# Reshaping a minibinder against an Aerococcus MBL fold metallo-hydrolase

The binder covers a surface made mostly of loops on an MBL fold metallo-hydrolase from Aerococcus. A short helical stretch offers hydrophobic side chains, and the surrounding loops mix aromatic rings, charged groups and exposed backbone.

Target sequence: MLKVSRVVTEVLEANTYLVYNEQNKEALIIDPGSSAGRIRSEIQKLQLKPLAVLITHGHCDHIGALDDIRQYYQIPGYINQAEAPWLSDPMYNMSPFIGLGHLTFQAADSYYQDDQEQSIGSIGFIPIHTPGHTQGSTCLFFNNSDQPFMMTGDTLFKGTIGRTDFPGGDTQAIMQSIPRKMFTLPDQTLVYPGHYGSSTIAEEKLTNPFFN

Starting minibinder, 63 residues: MSKEERRRLLEEMYRLAEKYGKDPRIRKALAEVMLEPVYSDEEYRRLVRDLERVVREYERENR

This is the structural model for those sequences.
Amino acid sequence: MLKVSRVVTEVLEANTYLVYNEQNKEALIIDPGSSAGRIRSEIQKLQLKPLAVLITHGHCDHIGALDDIRQYYQIPGYINQAEAPWLSDPMYNMSPFIGLGHLTFQAADSYYQDDQEQSIGSIGFIPIHTPGHTQGSTCLFFNNSDQPFMMTGDTLFKGTIGRTDFPGGDTQAIMQSIPRKMFTLPDQTLVYPGHYGSSTIAEEKLTNPFFN
Amino acid sequence: MSKEERRRLLEEMYRLAEKYGKDPRIRKALAEVMLEPVYSDEEYRRLVRDLERVVREYERENR
């Protein structure tokens, strides 16, 4: 059974998620945005065994601790191939616009295979390419037998959607990605967004003002 | 807020980040404007006013 722990990080209060197998403690780290010490402390508290970092998109508040975490645990990082150049380009990762300077990050170690189930250790997931907030924005769907859930990054939030006015944003793309690729998932699927609190696909279909 | 107004805001944020980006309060204010949700011009304008207030307070304190 997969469990999720949320670590709210200091840069933009972005959500880092730890997805782990409760029985063997194998874990994936989703969007290590900042606060590497907090992330490591939660991993230690839960006695997790991190296997990889998975990135939903390349904005600086979701990747800021990427190099620290990869080096500390000696684990690979995964990203959508369409997003890969953003790690090393400060104008796309947006670090200069919030006063972080011109930050660059080491390249990802692997790329997602869109729409195909992948496994890392005992943890299976499906990366779903959802362009709109960024060109390579990717949601991560976990078909957990008791409760499916999805890491939605900054594509779908509780009650709103990702903005599309930054470089690489596309309003038509996000308005197609969400109903075609996310609202077609099981209604009870939990939405774990890159910011704010959680919801469900059912709630967003019914109440999200951008689709109602 | 028009796309042109948002573009001008982004340029102003870059300028403020270059000038004052070492101050943690200004950095936080810039970051909060960057996270604007796509639903309300009033909320966006409120965040801009808060950014301007934080900058003015910093300037007064560092006179």

At the outset, binder helix 1 lies against target P96, F97, H102, D165 and F166. Helix 2 reaches target residues including L12, F97, I98 and R163, and the loop after it extends toward target F210. All structures and outcomes here are computed predictions, with nothing measured at the bench. Each mutant is made from, and compared with, the best design so far, called the parent.

## L30Q

Binder L30, in helix 2, rests against target I98. Replacing it with glutamine is predicted to weaken binding. The mutant cannot be placed reliably on the target, so there are no new contacts to read, but a polar amide is probably a poor partner for the isoleucine's hydrocarbon surface.

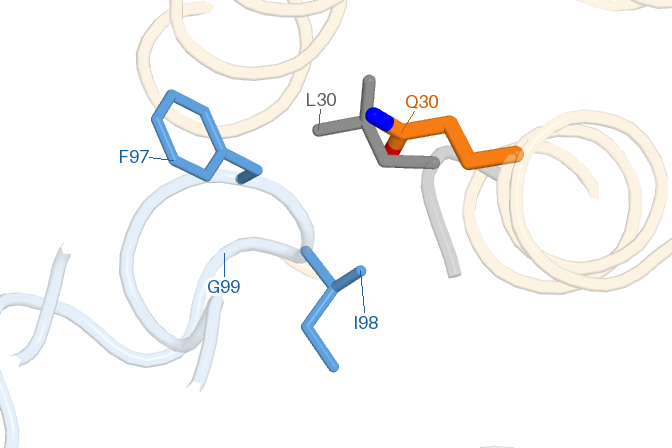
Binder L30Q beside target F97, I98 and G99, with the old side chain gray, the new one orange and the target's residues blue. The close-ups each come from a single predicted structure, whose polar contacts are dashed; some don't hold up in repeat predictions, and the text doesn't count them.

## G21S

G21 sits in the loop between the binder's first two helices and only grazes target G99. Serine here is a predicted loss, and the binding geometry becomes uncertain. So faint a contact explains little. The turn may need a backbone conformation that glycine adopts more easily.

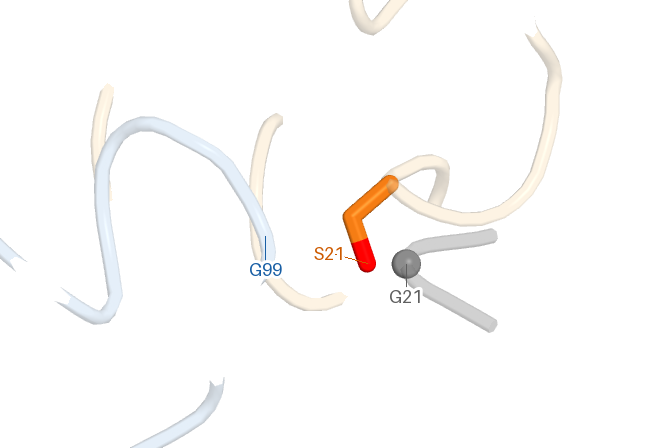
Binder G21S near target G99.

## R6G + Y14R + L30M

In binder helix 1, R6 forms a salt bridge with target D165, while Y14 lies on target P96 and F97 and hydrogen-bonds to H102. Binder L30 contacts target I98. Changing all three leaves predicted affinity about the same, and the parent stays.

G6 only brushes target D165 and F166, R14 keeps just F97, and M30 still meets I98. Binder K3 picks up target D165 and a hydrogen bond to the G169 backbone, and binder L9 reaches F166. Meanwhile, binder R27 loses its hydrogen bond to target G99, and binder M34 leaves target M94. Gains and losses may be cancelling.

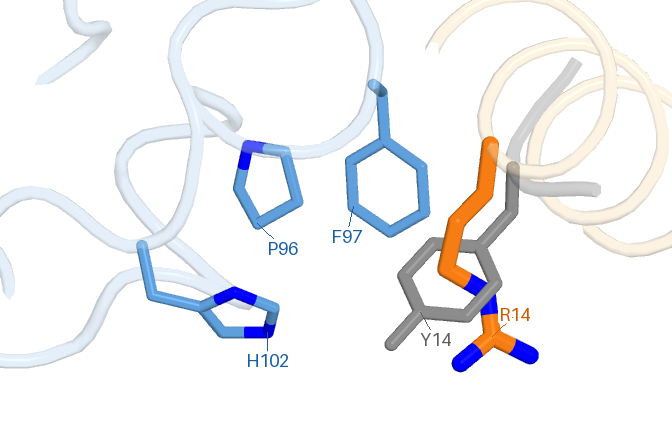
Binder Y14R with target P96, F97 and H102.

## R27V

From helix 2, binder R27 hydrogen-bonds to the backbone of target G99. Valine in its place is expected to hurt badly, and no dependable complex emerges. A short, β-branched side chain probably lacks the reach, and it also favors a helix less. The hydrogen bond is unlikely to be the whole story, since the previous mutant lost it at no net cost.

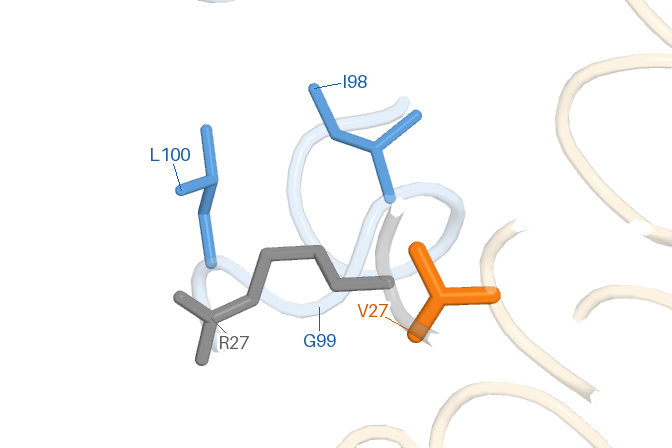
Binder R27V beside target I98, G99 and L100.

## E18Y + L35V + E36H

Binder E18, in helix 1, makes glancing contact with target H102, as the loop residue E36 does with target R163. Binder L35, in helix 2, lies against target L12 and H195. With all three substituted, predicted affinity decreases. The mutant's placement is too uncertain to interpret. Shortening the leucine could cost hydrophobic contact, but any of the substitutions might be responsible.

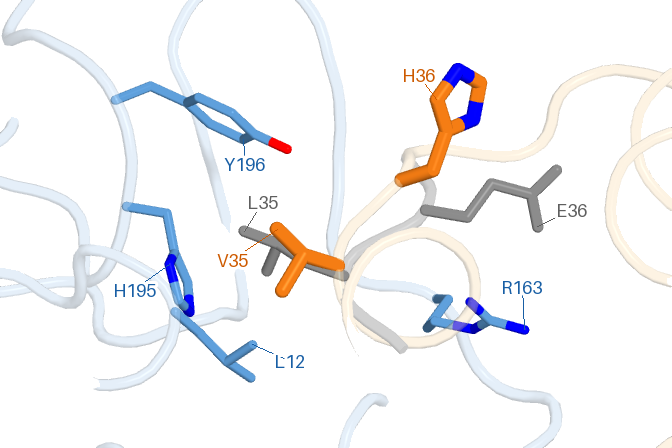
Binder L35V and E36H with target L12, R163, H195 and Y196.

## R27F

Here phenylalanine replaces binder R27, the hydrogen-bond partner of the target G99 backbone. The result is a large predicted loss, without a trustworthy bound arrangement. Bulk alone apparently cannot stand in for arginine, perhaps because a rigid ring has neither its flexibility nor its polar tip.

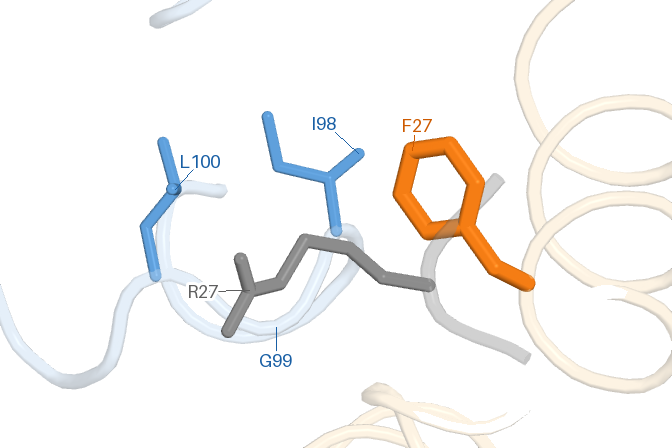
Binder R27F beside target I98, G99 and L100.

## R27S

Serine puts a small polar group where binder R27 reaches out to target G99. This is predicted to weaken binding, though less severely than valine or phenylalanine, and the complex is again poorly defined. Taken together, the three substitutions suggest that this edge of the site suits a long, flexible side chain with a polar end.

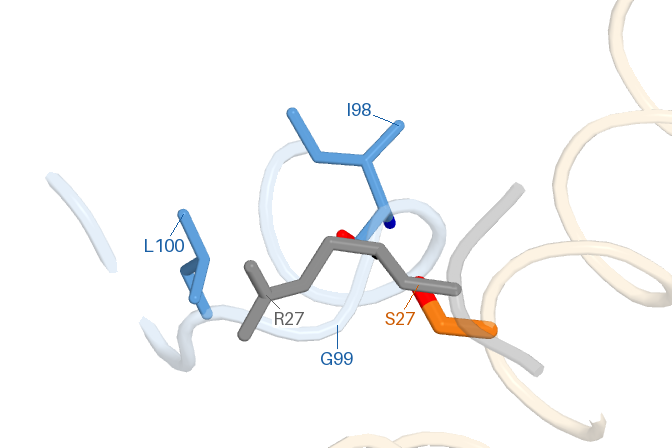
Binder R27S beside target I98, G99 and L100.

## E36G

Binder E36, just past helix 2, has only marginal contact with target R163. Removing its side chain is expected to help, and E36G becomes the parent.

The backbone of G36 now hydrogen-bonds to target R163. Binder L9 gains target F166, L10 gains P167, and L35 moves from H195 to H59, while binder M34 loses target M94. Changes this widespread suggest that a small, pliable residue lets the whole binder settle differently.

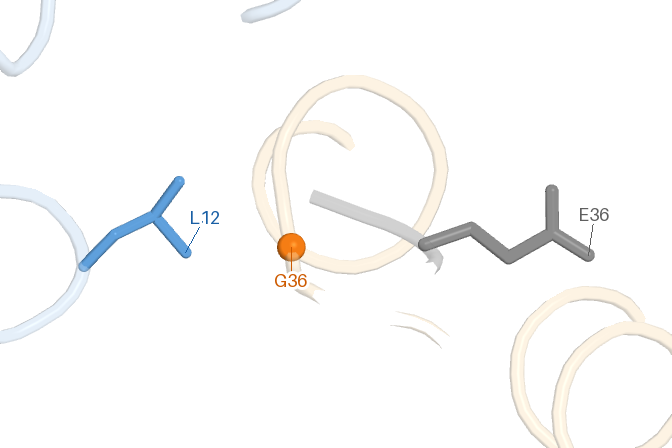
Binder E36G near target L12, with the two binders superimposed.

## R6K

In this parent, binder R6 lies against target D165 and F166 and hydrogen-bonds to the D165 backbone. Lysine makes essentially no difference to predicted binding and is not kept. K6 retains only the packing against D165, so the arginine's other contacts seem to contribute little.

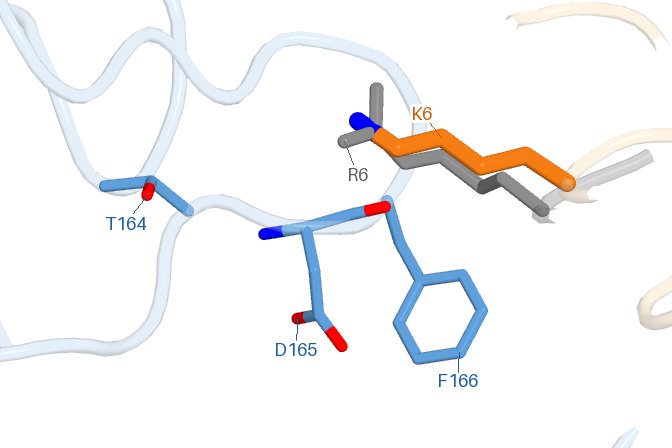
Binder R6K with target T164, D165 and F166.

## M34V

Binder M34 projects from helix 2 into the hydrophobic patch of target F97, I98 and F166. With valine, predicted affinity increases, and the substitution joins E36G in the parent.

V34 keeps target F97 and I98, gives up F166, and makes a backbone hydrogen bond to R163. Binder R27 also comes to rest on target G99. The compact side chain plausibly lets the helix sit more snugly while still covering hydrophobic surface.

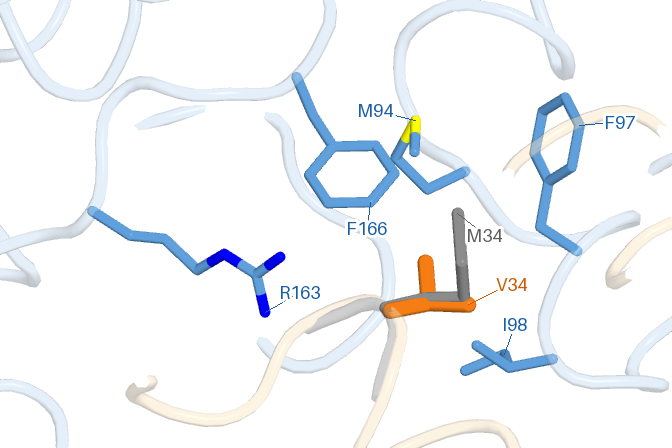
Binder M34V among target M94, F97, I98, R163 and F166.

## L30W + E32D + Y39H

Binder L30 and E32, in helix 2, contact target I98 and L12 respectively, and the loop residue Y39 touches target T160. Substituting them together is predicted to weaken binding sharply. No reliable structure shows why. Tryptophan may be too large where leucine and methionine fit, but its effect cannot be separated from those of the shorter acid and the smaller ring.

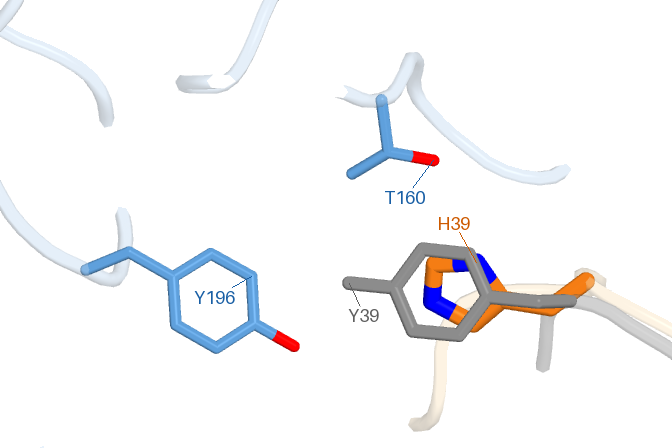
Binder Y39H with target T160 and Y196, the mutant overlaid on the parent's pose.

## R6G + V33I + V38A

Binder R6 contacts target D165 and F166. Binder V33, in helix 2, hydrogen-bonds through its backbone to target R163, which V38 in the following loop only skims. The combination gives a large predicted gain, and all three substitutions pass into the parent.

A38 now forms a backbone-to-backbone hydrogen bond with target I161 and nestles against I161 and F210. I33 keeps the bond to R163, although binder G36 loses its own. G6 hardly touches the target, but binder M1 and K3 reach D165, and K3 bonds to the G169 backbone. Smaller side chains at positions 6 and 38 may allow a closer approach, though no single substitution can take the credit.

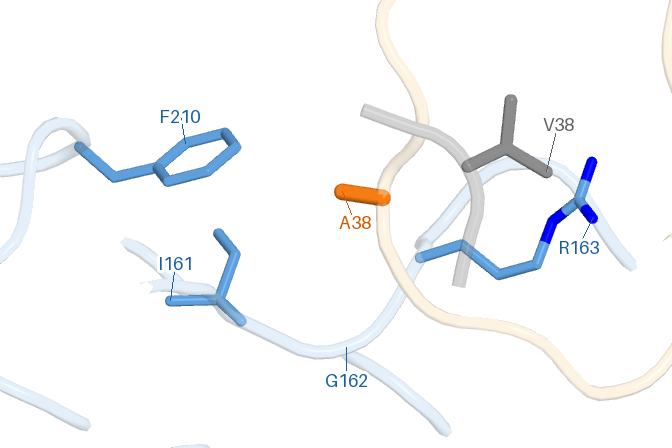
Binder V38A with target I161, G162, R163 and F210.

## M1H + G6M + I33Y

At the binder's N terminus, M1 leans on target D165 and G6 sits lightly by D165 and F166. Binder I33 makes its backbone bond to target R163. This trio of substitutions is expected to hurt considerably.

M6 does contact D165 and F166, and Y33 keeps the backbone bond, but H1 scarcely reaches D165. Binder K3 loses target D165 and G169, and binder L9 loses F166. Added bulk at position 6 may displace helix 1, though the other two substitutions could matter as much.

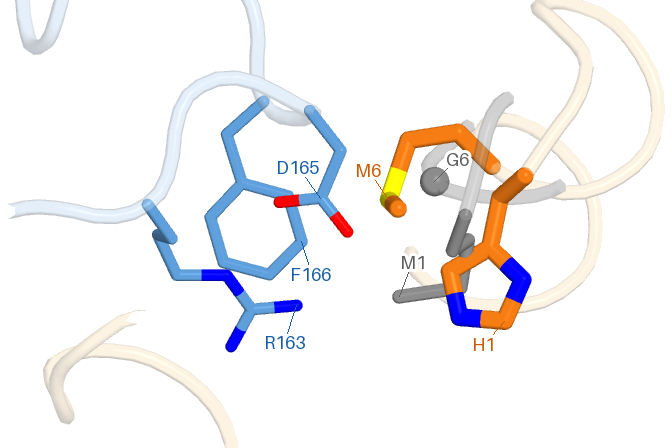
Binder G6M and M1H with target R163, D165 and F166.

## K3N

Binder K3, early in helix 1, lies along target D165 and hydrogen-bonds to the G169 backbone. Asparagine leaves predicted affinity roughly unchanged, so the parent keeps lysine. N3 makes only faint contact with target T164, D165, F166 and G169. The lysine's interactions are probably worth little, as is common for polar contacts that compete with water.

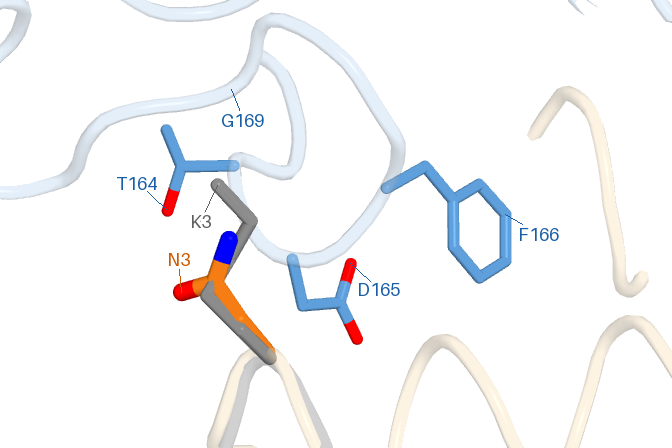
Binder K3N with target T164, D165, F166 and G169.

## L10M

Binder L10, in helix 1, sits among target M94, F97, F166 and P167. Methionine here brings a predicted loss. M10 touches the same residues, while binder Y44 gains a hydrogen bond to target D165 and binder R27 leaves G99. These contacts do not clearly explain the outcome. Leucine's branched shape may simply fit better than a more flexible chain.

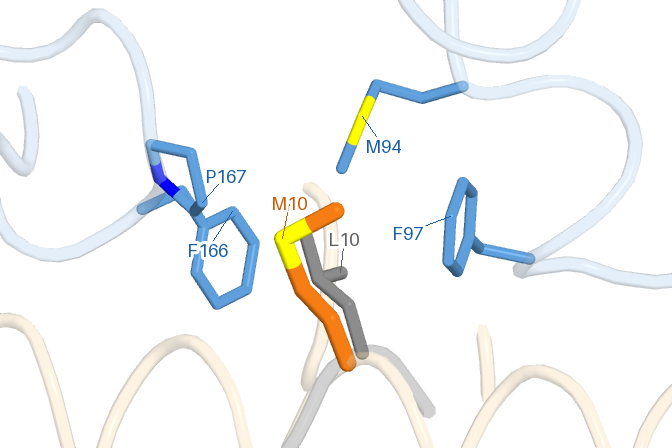
Binder L10M among target M94, F97, F166 and P167.

## L35T

In the current parent, binder L35 reaches from the end of helix 2 to target H59, D61, M94 and I98. Predicted affinity decreases steeply with threonine. T35 meets only target L12 and D61, and binder R27 slips off G99. The shorter, more polar side chain seems unable to fill the space that leucine occupies.

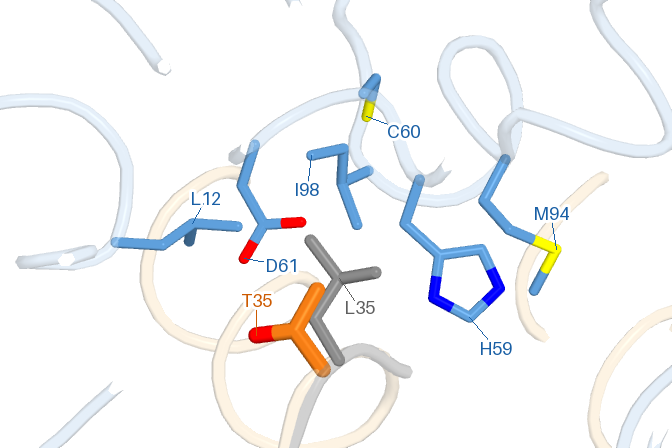
Binder L35T with target L12, H59, C60, D61, M94 and I98.

## G36Y

Binder G36 now just grazes target L12 and R163. A tyrosine in this loop position is predicted to weaken binding greatly. The ring finds only slight contact with target R163 and Y196, and binder L35 adds L12. Since glycine outperforms both glutamate and tyrosine, its value probably lies in the backbone shape it permits.

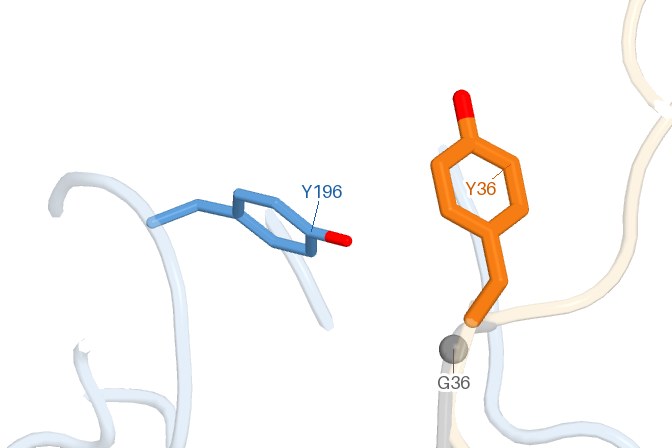
Binder G36Y near target Y196.

## V34M

Binder V34 is by now surrounded by target M94, F97, I98 and F166. Restoring the original methionine causes a large predicted loss.

M34 keeps F97, I98 and F166 but misses M94. Binder K3 loses its packing against target D165, and binder R27 trades packing against G99 for a hydrogen bond to its backbone. Valine is thus favored in two backgrounds, consistent with the longer side chain disturbing how helix 2 sits.

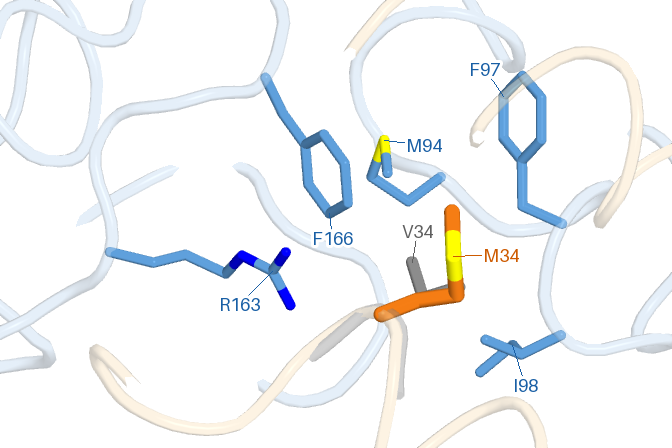
Binder V34M among target M94, F97, I98, R163 and F166.

## The final design

The best design is the one produced by R6G + V33I + V38A. Relative to the start it carries R6G + V33I + M34V + E36G + V38A, and it is predicted to bind far more strongly, with a confidently modelled interface.

Final sequence: MSKEEGRRLLEEMYRLAEKYGKDPRIRKALAEIVLGPAYSDEEYRRLVRDLERVVREYERENR

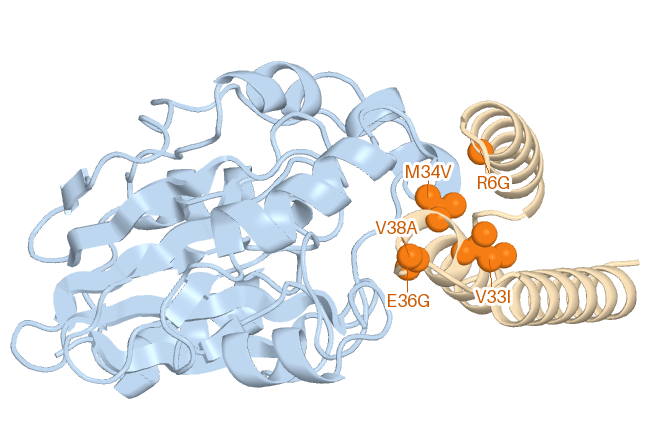
The whole final complex, with the target pale blue, the binder pale orange and the side chains that differ from the start as orange spheres.

## What this target wants from a binder

The predictions favor closely fitted aliphatic side chains over target M94, F97, I98 and F166. On the binder, that means leucine at 10, a medium-sized hydrophobic residue at 30, compact valine at 34, and a leucine at 35 that also reaches target H59 and D61. Binder L9, Y14, A17 and A31 surround this core in the model, and arginine is preferred at 27, beside target G99.

Along the target loop carrying I161 and R163, the modelled hydrogen bonds come from the binder's backbone, at positions 38 and 33 respectively. Glycine is favored at binder positions 21 and 36. G6, I33 and A38 are supported only as a set, while the side-chain hydrogen bonds of binder K3 and R6 appear dispensable.

The predictions argue against short or aromatic replacements for binder R27, glutamine at 30, threonine at 35, methionine at 10 or 34, and a bulky residue at 36. Most of the retained substitutions make a side chain smaller, which suggests that this surface favors a binder that can bring its backbone close while keeping its core leucines in place.